User: A tyrosine sits beside an arginine on a loop of my target, a cupin domain-containing protein, at the edge of a site built largely from hydrophobic strands. What does this surface want from a minibinder?

Target: MAFEGDASEAFAEVAPYRDGAVYVSYYSGSSEWERHPNGDEVVMVLEGTTTVILLGNAGEERFSLVEQELIVIPKGVWHRFEGSDRLKVMTITPQPTEHSLDTPTT

Starting binder: SKFMKVLKKFSEKVDKVMEKNSNYLEELHELAKIPGSKKKRAKLIKDLRAQLRDVFRNFDKDVAKLPGNPLDKYIDKAEKKANQ

Backbone model:
Amino acid sequence: MAFEGDASEAFAEVAPYRDGAVYVSYYSGSSEWERHPNGDEVVMVLEGTTTVILLGNAGEERFSLVEQELIVIPKGVWHRFEGSDRLKVMTITPQPTEHSLDTPTT
Amino acid sequence: SKFMKVLKKFSEKVDKVMEKNSNYLEELHELAKIPGSKKKRAKLIKDLRAQLRDVFRNFDKDVAKLPGNPLDKYIDKAEKKANQ
Repeated sequence: MAFEGDASEAFAEVAPYRDGAVYVSYYSGSSEWERHPNGDEVVMVLEGTTTVILLGNAGEERFSLVEQELIVIPKGVWHRFEGSDRLKVMTITPQPTEHSLDTPTT
Repeated sequence: SKFMKVLKKFSEKVDKVMEKNSNYLEELHELAKIPGSKKKRAKLIKDLRAQLRDVFRNFDKDVAKLPGNPLDKYIDKAEKKANQ
């Protein structure tokens, strides 16, 4: 079953942490663009796979992640998850989160 | 709970790595504004990933020692949200 849309609608809060929280999700599909203007995010893959796309001024940067891999998403960087395949993921996410349906201009 | 203690320990260890690397994180902010910085940003992201790898592996081991599946209720909640 594929999820497509706003990633925040697929994530559940586990515990508060600083200005944000620890979240988990379990889904297949792709998310819309997000960024976290107030802090860096850590994304940790517990099971499955995904590609994290970071958007810079010079274009997209793609990082494929499998079980036991992680990435730090820098403060203010637009990102999305693409092609998640039975992805079980935990994040440490600062709030607030900004969303975009269209590819943002950086 | 034992799981919440494991999670707090993990979050605090992540926090220490991020504090130790505050100059790297600040540099990532500034590089995101600069055209032609894609390769340098990717290297810094990979370097941060390497520093956090052991912290994450230790968290995964600590959770595996706990009885039951302590993340399951949160995973079930998340899955329900994704299907709405």

Advisor: That pair is the target's Y17 and R18, and the binder's first helix lies against it. We can compare each design with the template, meaning the best design so far. All structures and binding outcomes here are computed predictions, with none measured in a laboratory.

User: Say we engineer D15→I + K38→N into the binder. Predicted gain, loss, or no real change in binding?

Advisor: A large predicted loss. In the template, binder D15 hydrogen-bonds to target Y17 and forms a salt bridge with R18, while binder K38, in helix 3, rests against target E61. The mutant has no reliable pose. Isoleucine cannot make aspartate's polar interactions, but either mutation could be responsible.

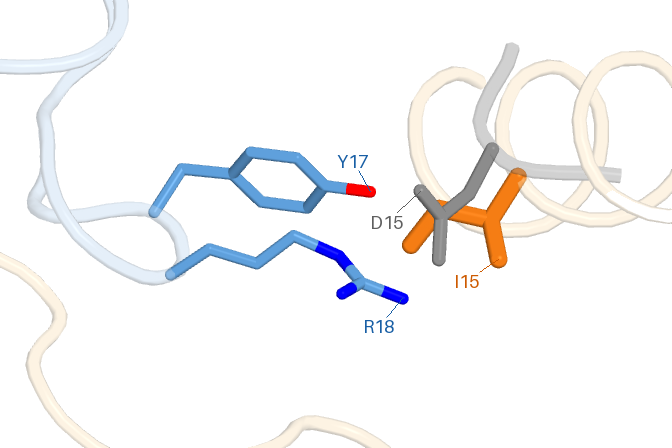
D15→I overlaid on the template's pose, with the old side chain gray, the new one orange and target Y17 and R18 blue. Each close-up shows one of several predicted models, with close polar atoms joined by dashes; only those that persist from model to model count as bonds in the text.

User: True or false: with H29→L, the binder is predicted to bind less well than the template.

Advisor: True, far less well. Binder H29, in helix 2, hydrogen-bonds to the backbone of target K75, whereas leucine finds no lasting contact. Binder K81 also stops packing against target F11. The histidine probably anchors helix 2 to the target's loop.

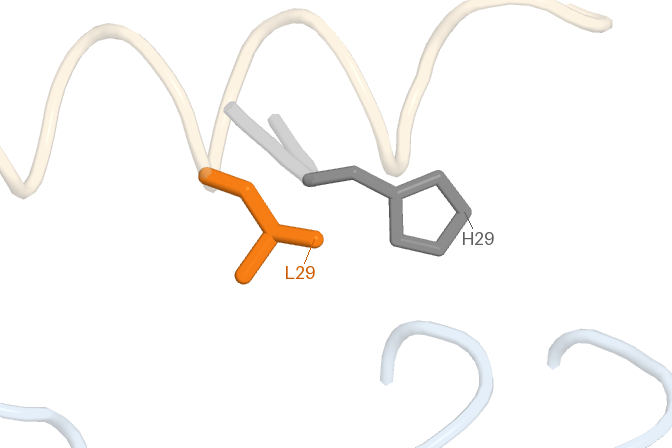
H29→L, with the old binder overlaid on the new pose and no target residue near enough to draw.

User: Could F56→Y + I75→V cost the binder some of its grip?

Advisor: No, the predicted grip stays about the same. In helix 3, binder Y56 keeps phenylalanine's packing against target M44, L46, Q68 and L70, and hydrogen-bonds to the V45 backbone. In helix 4, the shorter V75 keeps target Y26 and K88 but loses V24. The effects may cancel or both be small, and neither mutation is kept.

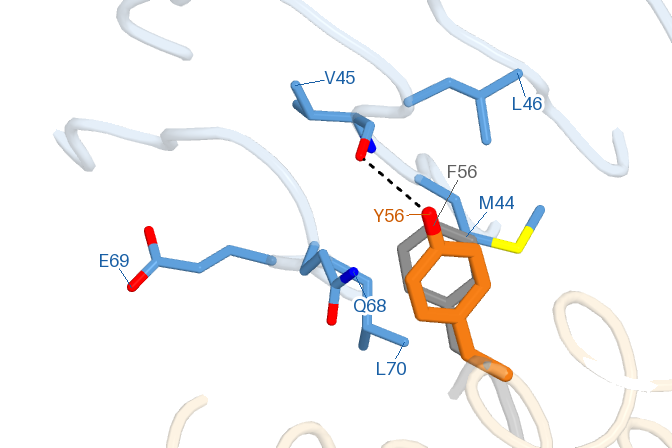
F56→Y among target M44, V45, L46, Q68 and L70.

User: Say we put in D15→W. Gain, loss, or no real change?

Advisor: A large predicted loss, with no dependable pose. Here binder D15 changes alone, which suggests that its small, charged side chain suits target Y17 and R18 in a way a bulky neutral ring cannot.

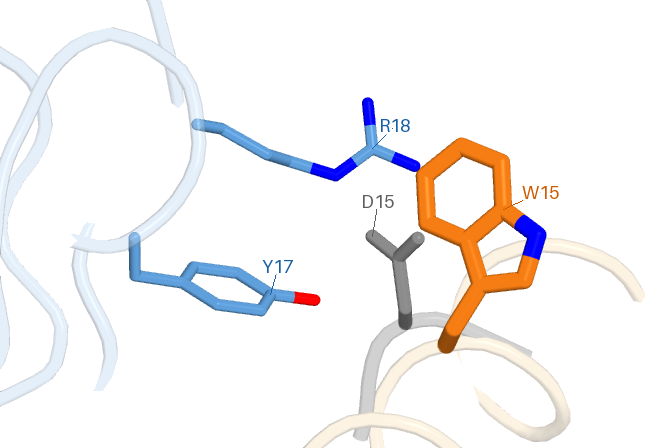
D15→W overlaid on the template's pose beside target Y17 and R18.

User: True or false: R57→T weakens predicted binding.

Advisor: False; it is expected to bind about as well, and the template stays. Binder R57, in helix 3, only grazes target Q68, and threonine makes no consistent contact, so there seems little to lose.

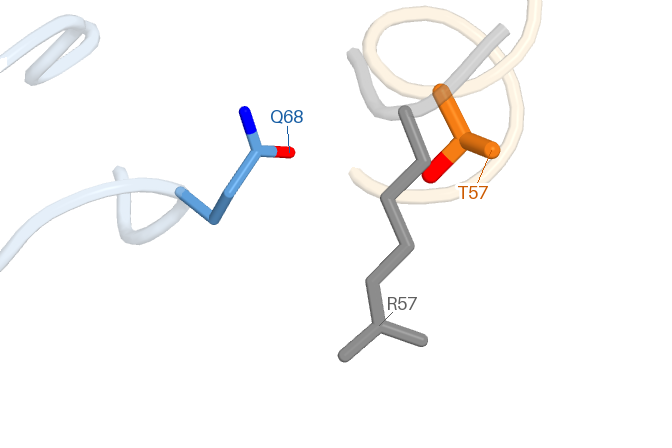
R57→T near target Q68.

User: Could L52→V + R57→G loosen the binder's hold?

Advisor: Yes, the modelled hold loosens sharply. Binder L52 normally lies against target L70, but this design has no trustworthy pose. Valine shortens a hydrophobic contact and glycine may destabilize helix 3, though their effects cannot be separated here.

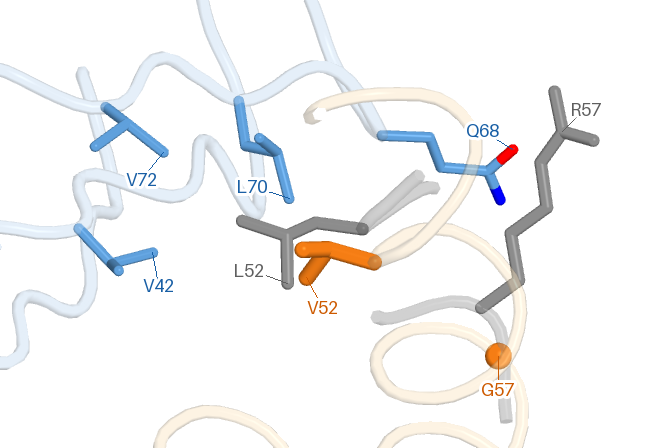
L52→V + R57→G with target V42, Q68, L70 and V72.

User: Suppose we make L28→Y. Gain, loss, or no real change?

Advisor: A predicted gain, and this becomes the template. In helix 2, binder L28 touches only target P74. Tyrosine keeps that contact, reaches target V77 and hydrogen-bonds to E61, so its ring and hydroxyl appear to suit a nonpolar patch with an acidic rim. Nearby, binder Y24 gains target P74, and binder L25 trades target D40 for K75.

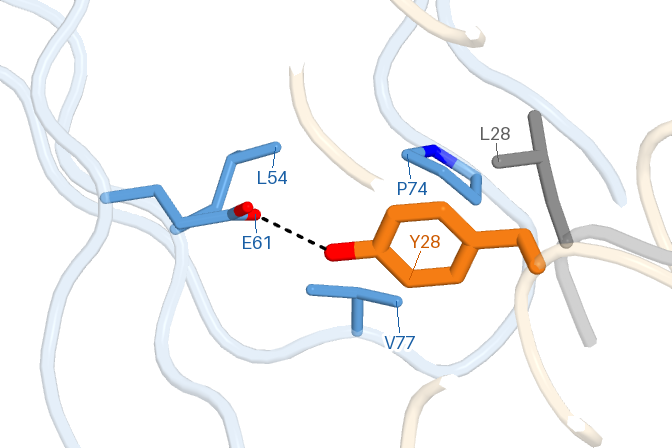
L28→Y with target L54, E61, P74 and V77.

User: True or false: with D15→R + E79→R, predicted binding falls below the new template's.

Advisor: True, far below, and no pose is reliable. The first mutation puts a positive charge where binder D15 pairs with target R18, so repulsion is plausible. Binder E79, in helix 4, only brushes target M1 and Y26, though its replacement may contribute.

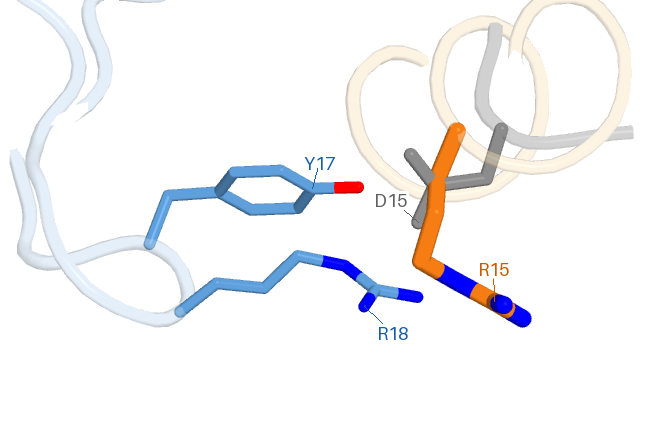
D15→R overlaid on the template's pose next to target Y17 and R18.

User: Could H29→Y cost the binder some grip?

Advisor: Yes, the predicted grip is much weaker, and the binder cannot be placed with confidence. Since both leucine and tyrosine fare badly, histidine's particular size and hydrogen-bonding geometry probably matter at the backbone of target K75.

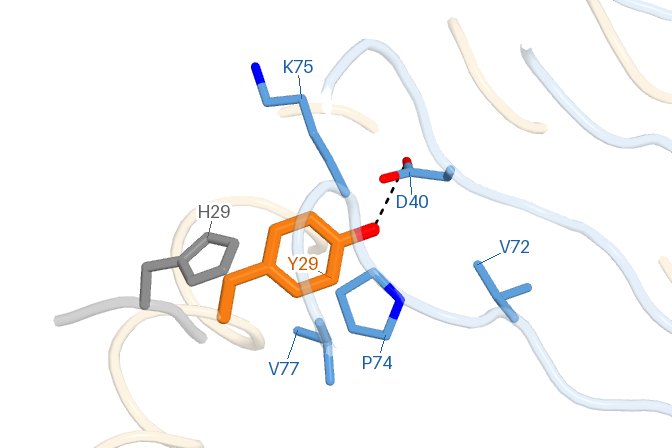
H29→Y with target D40, V72, P74, K75 and V77.

User: Say we introduce K33→T + L52→V. Gain, loss, or no real change?

Advisor: A predicted loss. Binder position 33, in helix 2, skims target N57 either way, and binder V52 still meets target L70. Elsewhere, binder Y24 and L25 lose target P74 and K75 respectively, and binder K81 loses its hydrogen bond to the backbone of target F11. The contacts at the mutated positions do not explain the result.

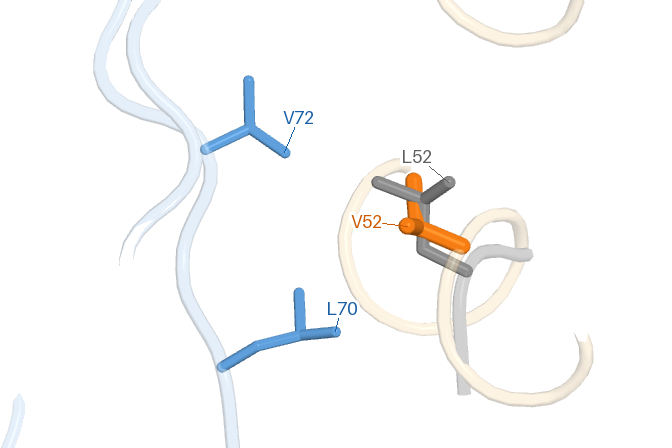
L52→V beside target L70 and V72.

User: True or false: L71→H leaves the binder with weaker predicted binding.

Advisor: True, much weaker, with no settled pose. Binder L71, in helix 4, hardly reaches target V24 and L46, so direct contacts explain little. A polar histidine may be unwelcome in these hydrophobic surroundings, or may disturb the binder's own packing.

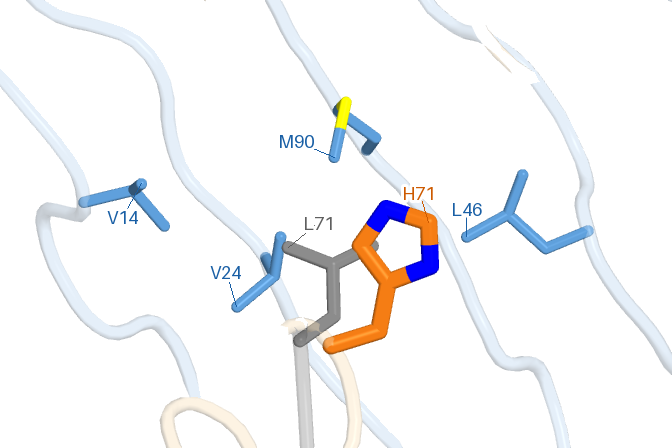
L71→H with target V14, V24, L46 and M90.

User: Could V14→W in the binder weaken its hold?

Advisor: Yes, the computed hold weakens. This helix 1 valine rests on target I92, while tryptophan reaches target V42, L70 and V72 instead. Binder F10 then loses target M90, and binder M18 loses target D40 and V72. The large ring seems to make its contacts at its neighbours' expense.

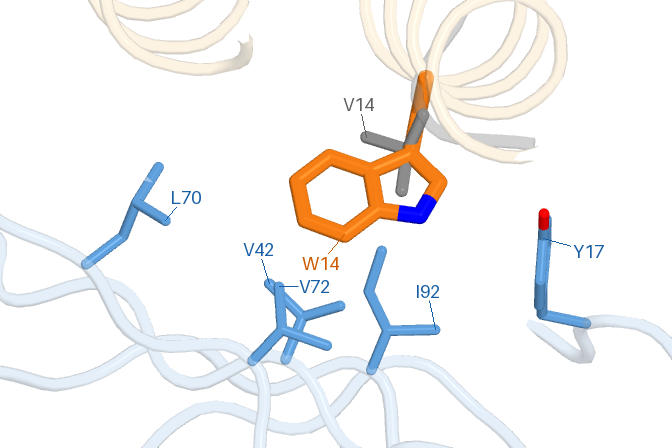
V14→W among target Y17, V42, L70, V72 and I92.

User: Say we engineer in I75→D + A78→Q. Gain, loss, or no real change?

Advisor: A large predicted loss, without a credible pose. In the template's helix 4, I75 covers target V24, S25, Y26 and K88, and binder A78 fits against target F11 and A12. Burying a charge at the first position or crowding the second could each account for it.

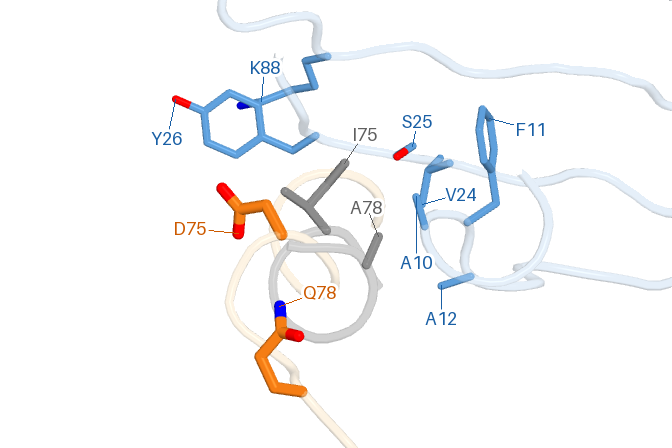
I75→D + A78→Q overlaid on the template's pose with target F11, A12, V24, S25, Y26 and K88.

User: True or false: with L52→F, the binder is no longer expected to match the template.

Advisor: True, it is predicted to bind less well. Phenylalanine adds target V42 and V72 to leucine's contact with L70. However, binder F56 loses target L70, binder L7 loses target V22, and the backbone of binder A32 loses a hydrogen bond to target N57. Those losses may outweigh the extra local packing.

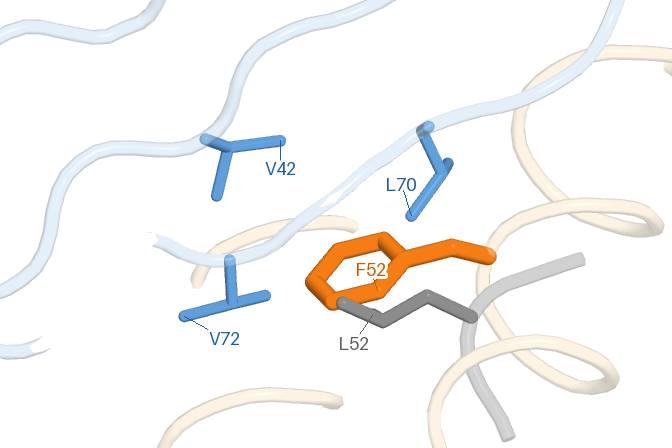
L52→F against target V42, L70 and V72.

User: Could F3→L + D60→L cost the binder some of its grip?

Advisor: No, the predicted grip tightens, and both mutations enter the template. In helix 1, binder L3 makes less contact with target V14 than phenylalanine does. In helix 3, binder D60 only grazes target L46 and Q68, whereas leucine settles against Q68. Removing a charge beside a hydrophobic strand may help, but neither mutation is seen alone.

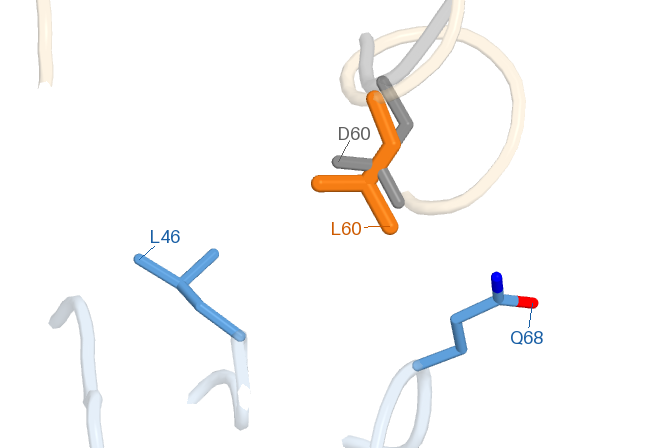
D60→L beside target L46 and Q68.

User: Suppose we make L52→W. Gain, loss, or no real change?

Advisor: No real change in predicted binding, so leucine stays. Tryptophan touches target V42 and I92 as well as L70, and the pose shifts. Binder L7, F10 and F56 find new partners, but binder Y28 loses target P74 and binder R41 loses its salt bridge to target E61. It looks like an even trade.

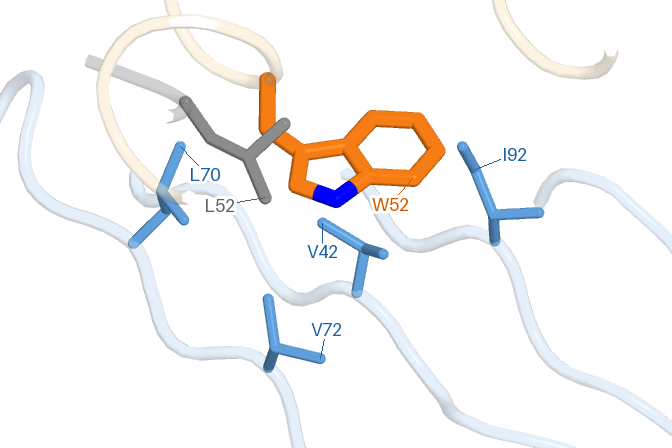
L52→W with target V42, L70, V72 and I92.

User: True or false: L25→S makes predicted binding worse than the template's.

Advisor: False; it is predicted to bind better and becomes the template. Serine, in helix 2, keeps leucine's contacts with target P74 and K75. Neighbouring binder Y24 now lies against target V72 and hydrogen-bonds to its backbone, although binder F10 loses target I92. The smaller side chain may let the helix seat its tyrosine more closely.

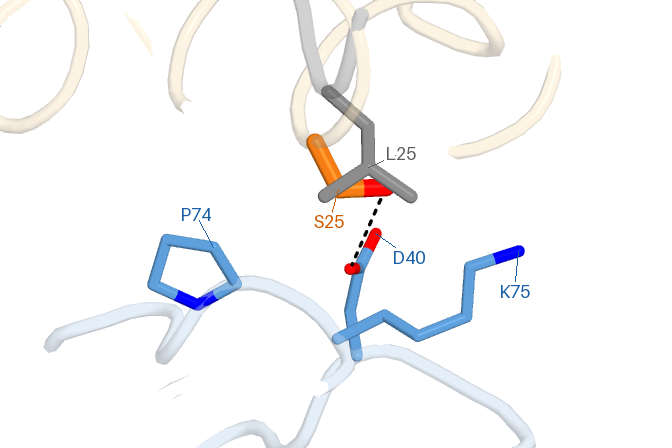
L25→S near target D40, P74 and K75.

User: Could R49→M loosen the binder's grip?

Advisor: No, the modelled grip stays much as before, and the template keeps arginine. Binder R49, in helix 3, forms a salt bridge with target E69, hydrogen-bonds to the L70 backbone and lies along L70 and I71. Methionine retains only the packing, which suggests that nonpolar contact supplies much of this position's value.

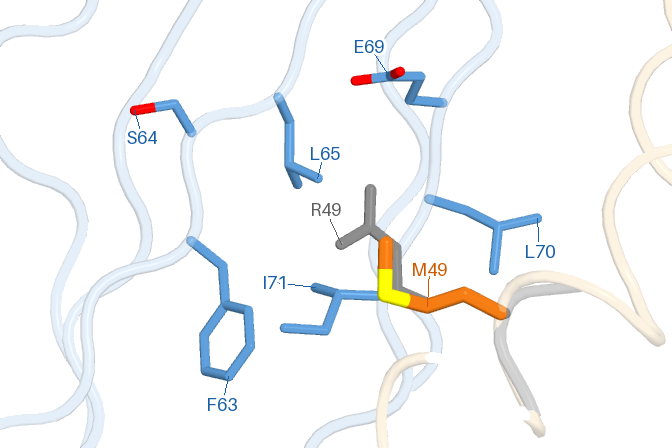
R49→M with target F63, E69, L70 and I71.

User: Say we introduce I75→L. Gain, loss, or no real change?

Advisor: No real change is predicted, and the mutation is not carried forward. Leucine keeps target V24 and K88 but loses Y26. Binder K81 gains target E9 and F11, while binder K38 loses target E61. A similar aliphatic side chain seems to be tolerated here.

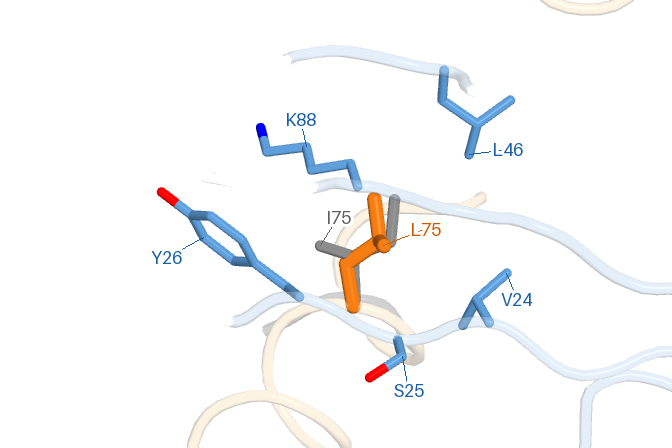
I75→L among target V24, S25, Y26, L46 and K88.

User: Which design comes out best overall?

Advisor: The one carrying F3→L + L25→S + L28→Y + D60→L. Its predicted binding is far better than the starting binder's, and its interface is modelled with confidence.

Final binder: SKLMKVLKKFSEKVDKVMEKNSNYSEEYHELAKIPGSKKKRAKLIKDLRAQLRDVFRNFLKDVAKLPGNPLDKYIDKAEKKANQ

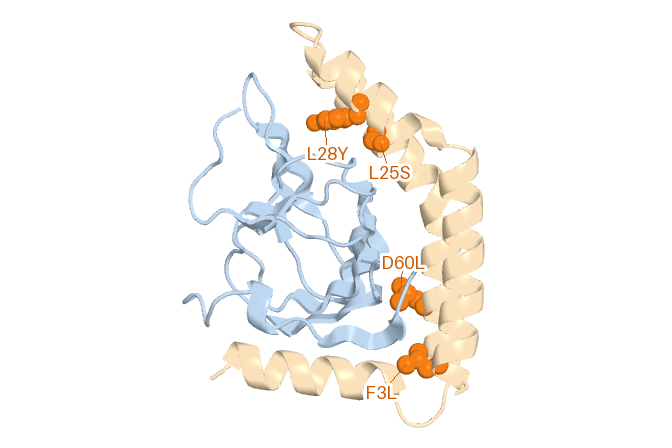
The whole final complex, with the target pale blue, the binder pale orange and the side chains that differ from the start as orange spheres.

User: So what does this target want from a binder?

Advisor: The predictions favor a hydrophobic centre with specific polar contacts around it. Binder F10, V14, M18, L48, L52, F56 and F59 cover the strands bearing target M44, L46, L70, V72, M90 and I92. At the edges, they favor aspartate at binder position 15 for target Y17 and R18, and histidine at 29 for the backbone of target K75. Helix 2 does best with tyrosine at 28, spanning target E61, P74 and V77, and a small serine at 25.

Binder position 75 appears to suit an aliphatic side chain, and 49 a long one that can lie along target L70 and I71. The leucines at binder positions 3 and 60 are supported only as a pair.

The predictions argue against replacing binder D15 or H29, or putting histidine at 71. They also give no reason to add bulk in the centre: tryptophan at binder position 14 and phenylalanine at 52 weaken modelled binding, while tryptophan at 52 only breaks even.